The target is UDP-N-acetylglucosamine transferase subunit ALG13, from Odonata.

Target sequence: MASKHIFVTVGTTKFDPLISTILRPQTLRVFRSRGYGSVSVQVGNGDVELVSGTVEGINISCFRFLPSIANEINNADLVISHAGAGTCLEVLNAQKPLIAVVNSDLMDDHQAICVNFSQVNTQVELAKKLSDDGHIIFSEGPEKLAVVFQNSDFTKLTPFPPGQPQKFAEFLDNFMGFKVSTR

Starting minibinder sequence: MSLTEKINKDFAKFVVDLIKRKSKNKEEAKKLFLKIKKKVKESGIELDLKTQLYFADAEDSILNE

Predicted structure:
């Protein structure tokens, strides 16, 4: 019975198509076929109302927000998330497998409008680079998730190496040193 | 967690805290962050992927808070 656990998160965003896809009987059967027996879901600002319980032999629980999702990540054998930079970092820092899923609705609805749309595009591009480098798995939308999950070998994912923040720190000192007090 | 990972995390938090301390409200914080973002692009500085992710995470915190 020692089954594996999936943590699904959209952070504080709304990504109902991902949540709905995860909870379809067909998707849950695919999870079970690879030894997963439970799924915890952070629905964020979504409208999907879910009944906690057992479906297709999978134990399901849902929540909207917690002060920290660190425990949820650390307890997971796989994380499935929106393609957010912060979430990718948290999961990689915890050394857990990650499938990052694109939310195309954010890109389509707001293409003409604002900085937030440009920022979402940047985060998706960074998640794609993480995938190209072999650190995470990238899904081109919720509809591809089951196939991506079935075909993925999570043991092939490689650790994400340390960064070199010194260049940025030096830049910031030069940019802000004349008018900005440090902490 | 490695020392380098702590430094990366500390720098992202440092950027957010500094911007918030230098700003009277969310709108000033957004404007200041966008100035920094523009200057980073203009400088031609090449940042590693993990640093880019921390910068994007800081941006998300400031712009979508």
């Amino acid at each position: 019975m020692a089954s594996k656990h999936i943590f699904v998160t959209v952070g504080t965003t709304k990504f109902d198509p991902l949540i709905s896809t995860i909870l379809r009987p067909q998707t849950l059967r695919v999870f079970r076929s690879r030894g997963y027996g439970s799924v915890s879901v952070q629905v964020g600002n979504g409208d999907v109302e879910l009944v906690s319980g057992t479906v297709e032999g999978i134990n399901i629980s849902c929540f909207r927000f917690l002060p920290s999702i660190a425990n949820e990540i650390n307890n997971a054998d796989l994380v499935i998330s929106h393609a957010g930079a912060g979430t990718c970092l948290e999961v990689l820092n915890a050394q857990k497998p990650l499938i990052a899923v694109v939310n195309s609705d954010l890109m389509d609805d707001h293409q003409a409008i604002c900085v937030n749309f440009s920022q979402v595009n940047t985060q998706v591009e960074l998640a794609k680079k993480l995938s190209d480098d072999g650190h995470i798995i990238f899904s081109e939308g919720p509809e591809k998730l089951a196939v991506v999950f079935q075909n993925s070998d999570f043991t092939k994912l490689t650790p994400f190496p340390p960064g070199q923040p010194q260049k940025f720190a030096e830049f910031l000192d030069n940019f802000m040193g004349f008018k900005v007090s440090t902490r | 967690m490695s020392l380098t990972e702590k430094i990366n995390k500390d720098f992202a938090k440092f950027v957010v805290d500094l911007i918030k301390r230098k700003s009277k409200n969310k709108e000033e914080a957004k404007k200041l962050f966008l100035k920094i973002k523009k200057k980073v692009k203009e400088s031609g500085i090449e940042l590693d992927l993990k640093t880019q992710l921390y910068f994007a995470d800081a941006e998300d915190s400031i712009l979508n808070e």

Every structure and binding outcome described here comes from computation, not from experiment.

The first step made four replacements in the starting binder: D to P at position 10, I to F at 45, E to S at 46 and D to N at 57. The result underperformed in silico. The larger F45 reached target F168 and F171 as well as K167, but binder N8 lost target G163 and P165. Proline, which restricts the backbone, may have disturbed that neighbouring stretch. The starting design remained the baseline.

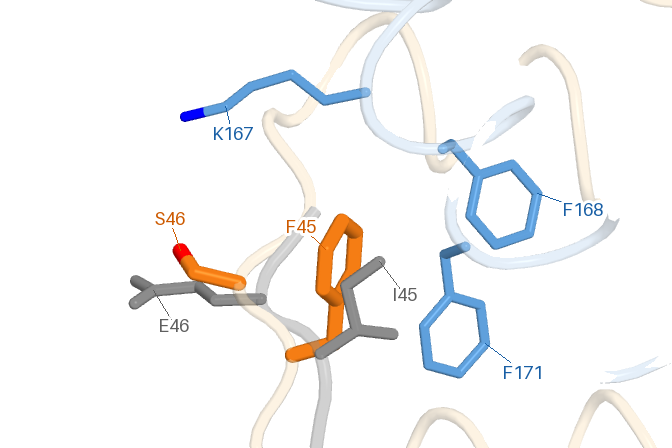
I to F at 45 and E to S at 46 near target K167, F168 and F171, with old side chains gray, new ones orange and target residues blue. Throughout, dashed lines are the polar contacts of just the one model drawn; the text follows the consensus of the predictions, so the two can differ.

Step 2 changed F to Y at position 11, L to A at 47 and Q to H at 52. Affinity was expected to fall sharply, and no reliable bound structure emerged. Binder F11 had rested on target P165 and A169, L47 on F168, and Q52 on L126. Adding a hydroxyl at one nonpolar contact while shortening the side chain at another plausibly weakened the packing.

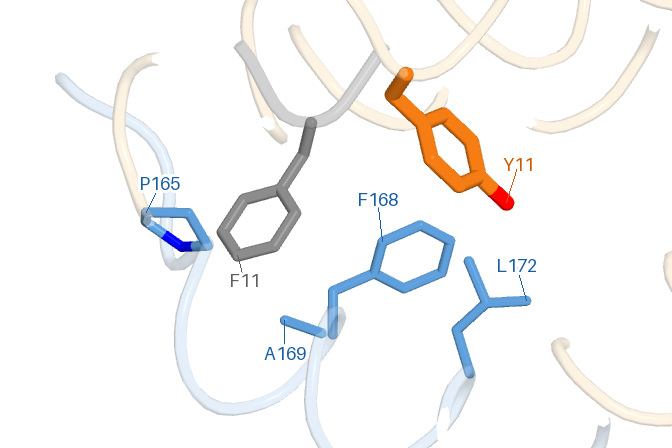
F to Y at 11, with target P165, F168, A169 and L172.

In step 3, L became F at position 18, K became E at 39, E became I at 46 and E became K at 59. This variant underperformed badly in silico. Binder F18 still met target M176, and E39 still met F171 and F175, while K59 traded target Q119 for a backbone hydrogen bond to F117. These modest shifts did not explain so large a drop.

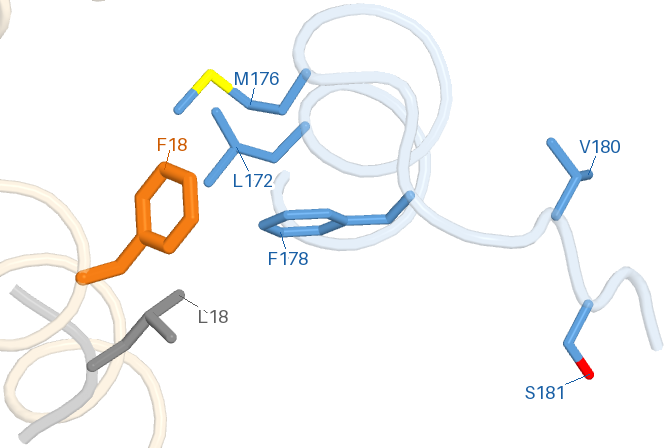
L to F at 18, with target L172, M176, F178, V180 and S181.

Step 4 replaced K with E at position 22, Q with W at 52 and L with I at 53. The combination was expected to reduce affinity greatly, and its placement on the target was uncertain. In the binder's third helix, L53 had filled a hydrophobic site formed by target A85, L89, L126, L130 and F160. Isoleucine branches closer to the backbone and may have fitted poorly, or the bulky W52 may have crowded target L126.

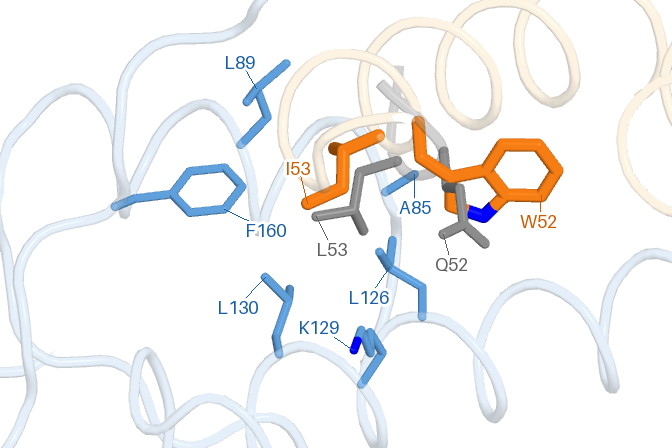
L to I at 53 and Q to W at 52, with target A85, L89, L126, K129, L130 and F160.

Step 5 introduced F to E at position 14, I to K at 36 and T to V at 51. It fell far below the baseline in silico, again without a dependable binding mode. Binder I36 had lain against target F175, and F14 had grazed L172. Putting charges beside these nonpolar residues was a likely cost.

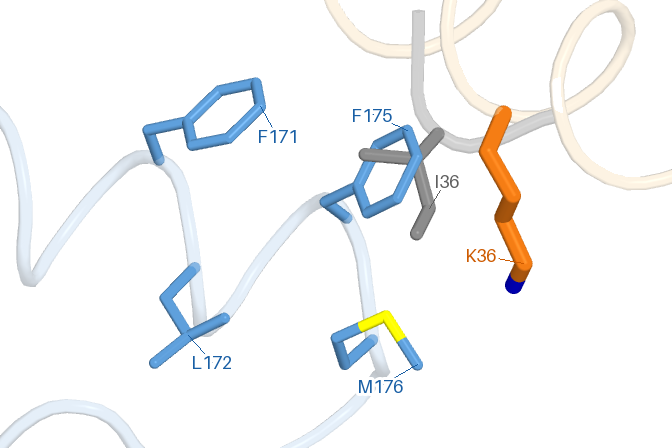
I to K at 36, with target F171, L172, F175 and M176.

Step 6 changed V to I at position 15, L to M at 18 and K to R at 50. Together they were expected to enhance affinity. In the binder's first helix, I15 and M18 both now packed against target L172. Arginine offers more hydrogen-bond donors than lysine, and R50 kept the bond to the target's P161 backbone while adding bonds to the F160 backbone and N93. Binder Y54 lost its own bond to N93, but the gains apparently outweighed that. This design became the baseline.

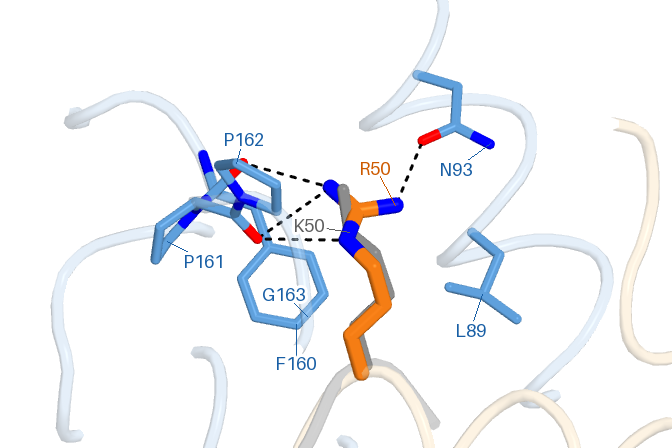
K to R at 50, with target L89, N93 and F160 through G163.

Step 7 tried M to R at position 18, R to I at 21, K to L at 39 and D to N at 57. Predicted affinity was essentially unchanged. Binder R18 formed a salt bridge with target D173 but left L172, and I21 reached F178. L39 and N57 kept their predecessors' partners. The new contacts brought no net benefit, so the baseline stood.

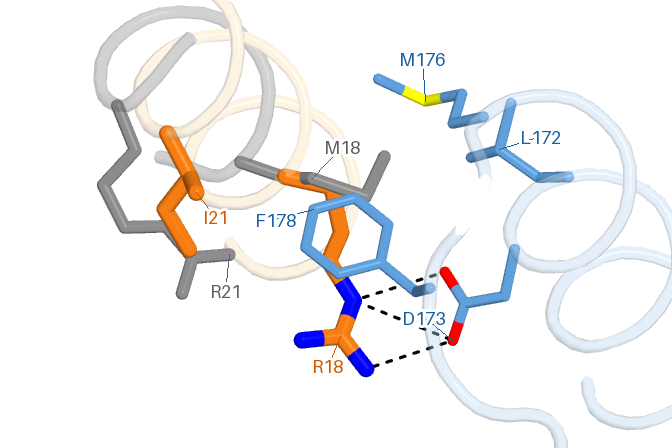
M to R at 18 and R to I at 21, with target L172, D173, M176 and F178.

Step 8 combined K to L at position 22, L to F at 32, L to Q at 53 and D to H at 57. A large loss of affinity was predicted. Binder Q53 hydrogen-bonded to the backbone of target A85 but gave up L126, L130 and F160. A polar amide was probably a poor substitute for leucine there, even with H57 spreading onto target A85 and L89. Binder F32 also moved from target M176 to F175.

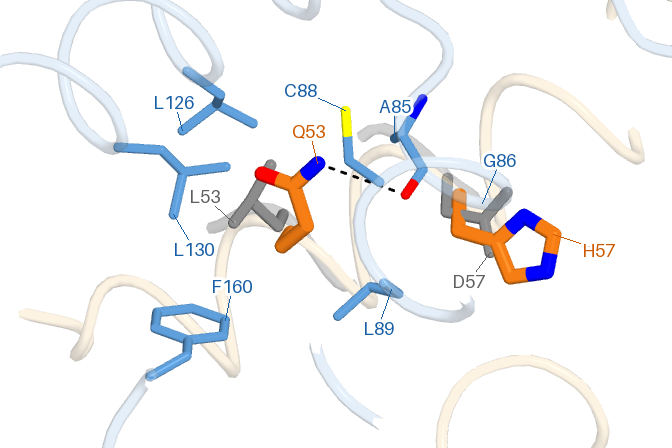
L to Q at 53 and D to H at 57, with target A85, G86, C88, L89, L126, L130 and F160.

Step 9 replaced S with R at position 2, I with V at 7, I with L at 45 and L with M at 63. The variant outperformed the baseline in silico. The binder's N-terminus settled along a target helix: R2 touched D173, V7 added Q166, and the backbones of L3 and T4 hydrogen-bonded to D173 and Q166, respectively. Binder M63 sat more fully on target Q119, while L45 kept F168 and F171 but released K167. The anchored terminus may have driven the gain, and all four replacements were carried forward.

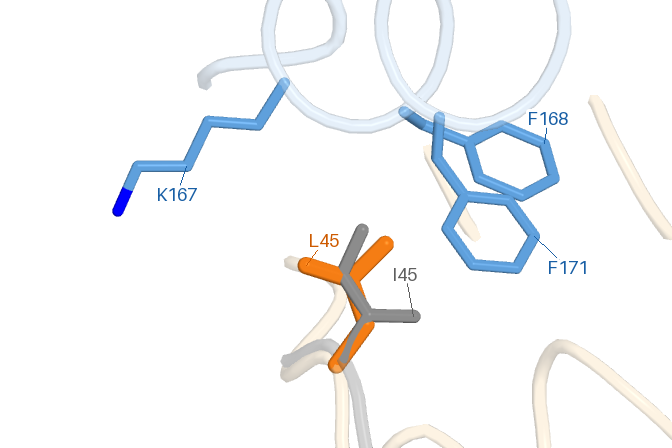
I to L at 45, with target K167, F168 and F171.

In step 10, L became F at position 3, L became I at 45, E became Q at 59 and N became L at 64. The design performed about as well as the baseline in silico and was not adopted. Binder F3 extended onto target M176 and F178, but M18 and N22's predecessor, K22, lost M176. Binder I45 left target F168, Q59 left Q119, and L64 could not keep the hydrogen bond to N116. Gains and losses seemed to cancel.

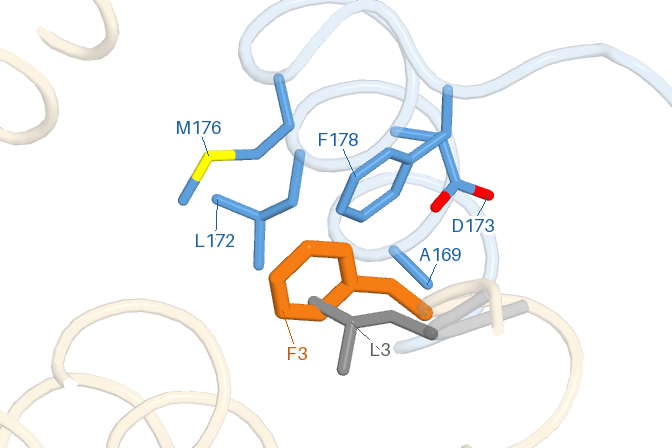
L to F at 3, with target A169, L172, D173, M176 and F178.

Step 11 made K to N at position 22, K to E at 31, K to E at 35 and T to S at 51. These were expected to enhance affinity. In the binder's second helix, E35 stayed against target F175 and formed a salt bridge with K179, turning a possible repulsion into an attraction. Binder N22 kept target M176, E31 made no lasting contact, and the smaller S51 kept F168 but lost P165. Charge pairing may have offset the loss of several other contacts with F168. This became the new baseline.

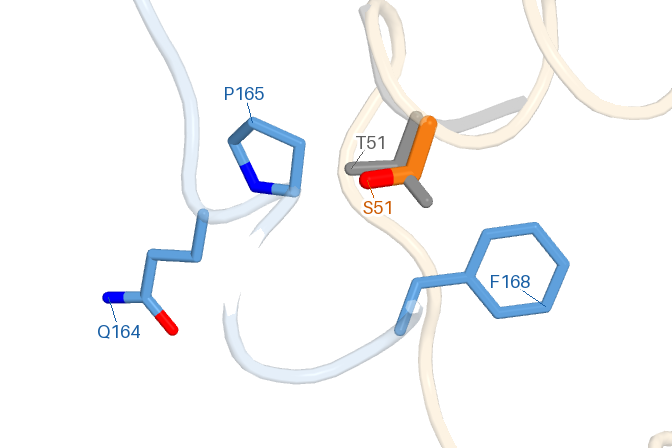
T to S at 51, with target Q164, P165 and F168.

Step 12 changed I to L at position 36, R to Y at 50, F to M at 55 and D to E at 57. The set was expected to reduce affinity substantially. Binder Y50 still bonded to target N93 but lost arginine's hydrogen bonds to the backbone of F160, P161 and P162. Binder T4 lost its bonds to target Q166 and D173 too. Wider packing by L36 and a bond from E57 to the target's G86 backbone apparently could not compensate.

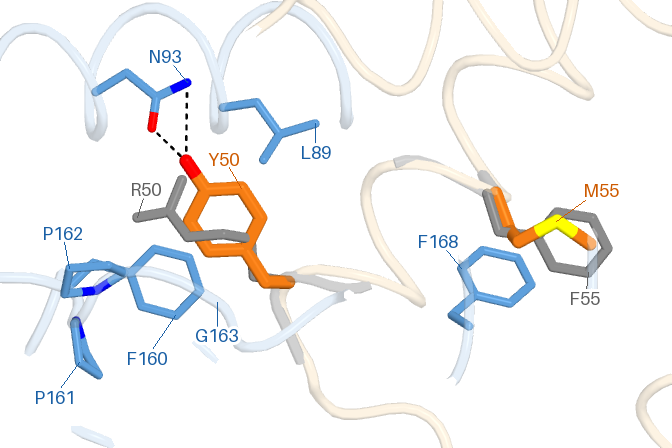
R to Y at 50 and F to M at 55, with target L89, N93, F160 through G163, and F168.

Step 13 tried R to N at position 2, F to L at 11, Q to V at 52 and F to V at 55. It underperformed the baseline in silico. The binder shifted on the target: L11 moved from target A169 to P165 and F168, V52 only brushed L126, and L3 lost A169, L172 and its bond to D173. Smaller side chains may have let the binder reseat at the expense of its N-terminal anchor.

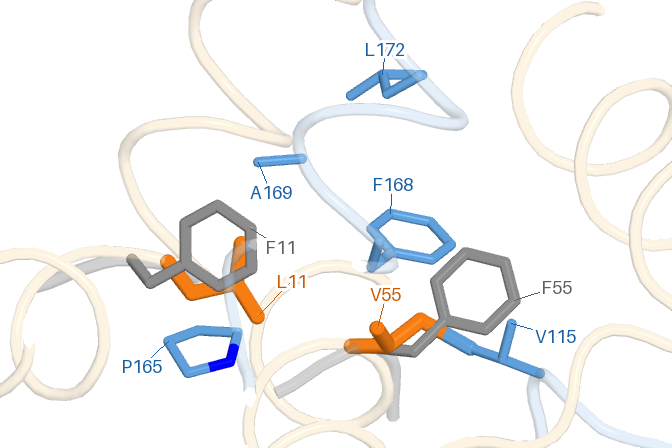
F to L at 11 and F to V at 55, with target V115, P165, F168, A169 and L172.

Step 14 replaced R with H at position 50, F with M at 55 and E with Y at 59. Predicted affinity dropped steeply. The shorter H50 bonded to the backbone of target P161 and G163 but lost the bonds to N93, F160 and P162, and binder D48 lost its packing on G163 and Q164. Binder M55 and Y59 kept target F168 and Q119. Losing arginine again looked costly, although both such steps also put methionine at 55, so the two effects could not be separated.

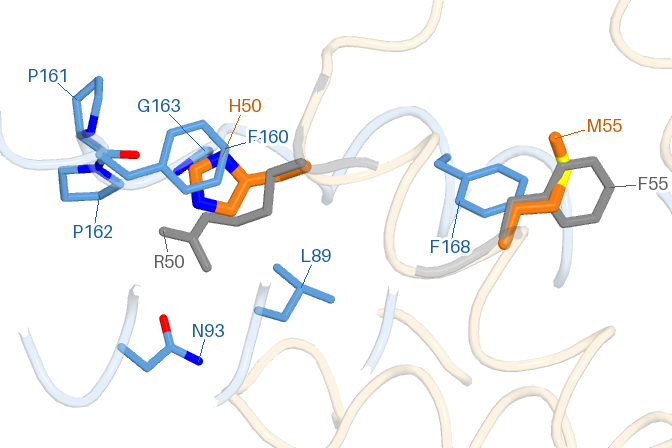
R to H at 50 and F to M at 55, with target L89, N93, F160 through G163, and F168.

Step 15 introduced V to L at position 7, L to F at 32, S to T at 43 and S to E at 51. In silico, it underperformed by a wide margin. Binder F32 lost target K179 and only skimmed F175, T43 drew back from F171, and E51 placed a charge against nonpolar P165 and F168. Binder T4 and D48 also lost target contacts. The larger side chains may have disrupted a close fit.

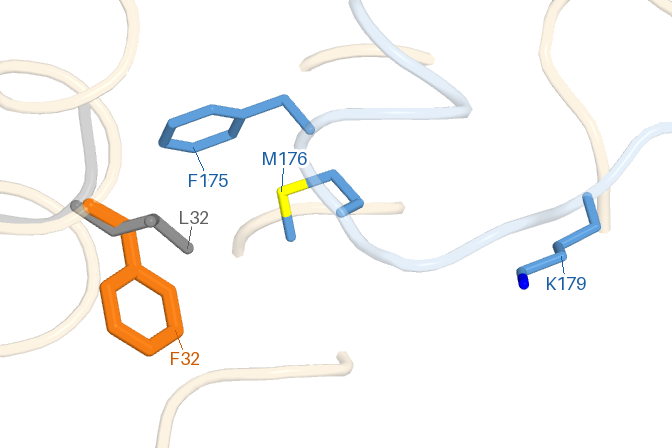
L to F at 32, with target F175, M176 and K179.

The best design was the baseline from step 11, which carried the replacements of steps 6, 9 and 11. It far outperformed the starting binder in silico, and its interface was predicted with confidence.

Final sequence: MRLTEKVNKDFAKFIVDMIKRNSKNKEEAKELFLEIKKKVKESGLELDLRSQLYFADAEDSIMNE

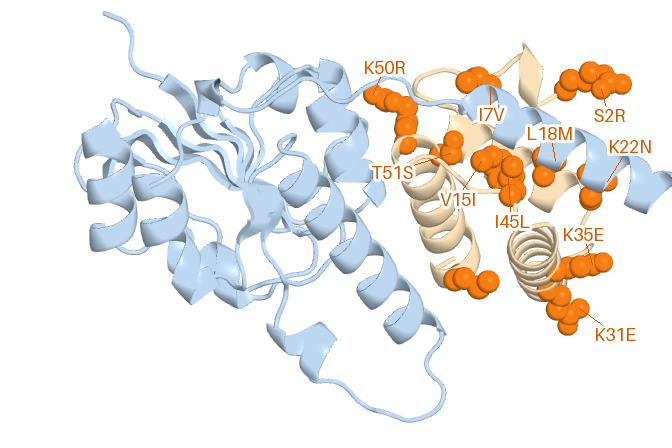
The final complex, with the target pale blue, the binder pale orange and side chains that differ from the start as orange spheres.

Because replacements always came in groups, the preferences at single positions are inferences. The predictions favor broad hydrophobic coverage of the target helix bearing F168, F171, L172, F175 and M176, supplied by binder L3, I15, M18, L32, I36, V40, L45, L47 and F55, with F11 on target A169. They also favor leucine at binder position 53, in the site lined by target A85, L89, L126, L130 and F160, with L49 and Q52 alongside.

Around that packing, the predictions favor arginine at binder position 50 to bond with target N93 and the F160 to P162 backbone, glutamate at 35 to pair with target K179, and an N-terminus hydrogen-bonded to target Q166 and D173. A small side chain, serine, suited binder position 51.

The predictions argue against replacing L53 or R50, shrinking the aromatics at 11 and 55, putting phenylalanine at 32, or placing charge at 14, 36 or 51. Extra contacts at the edge, such as those with target F178, brought no predicted gain in the combinations tried.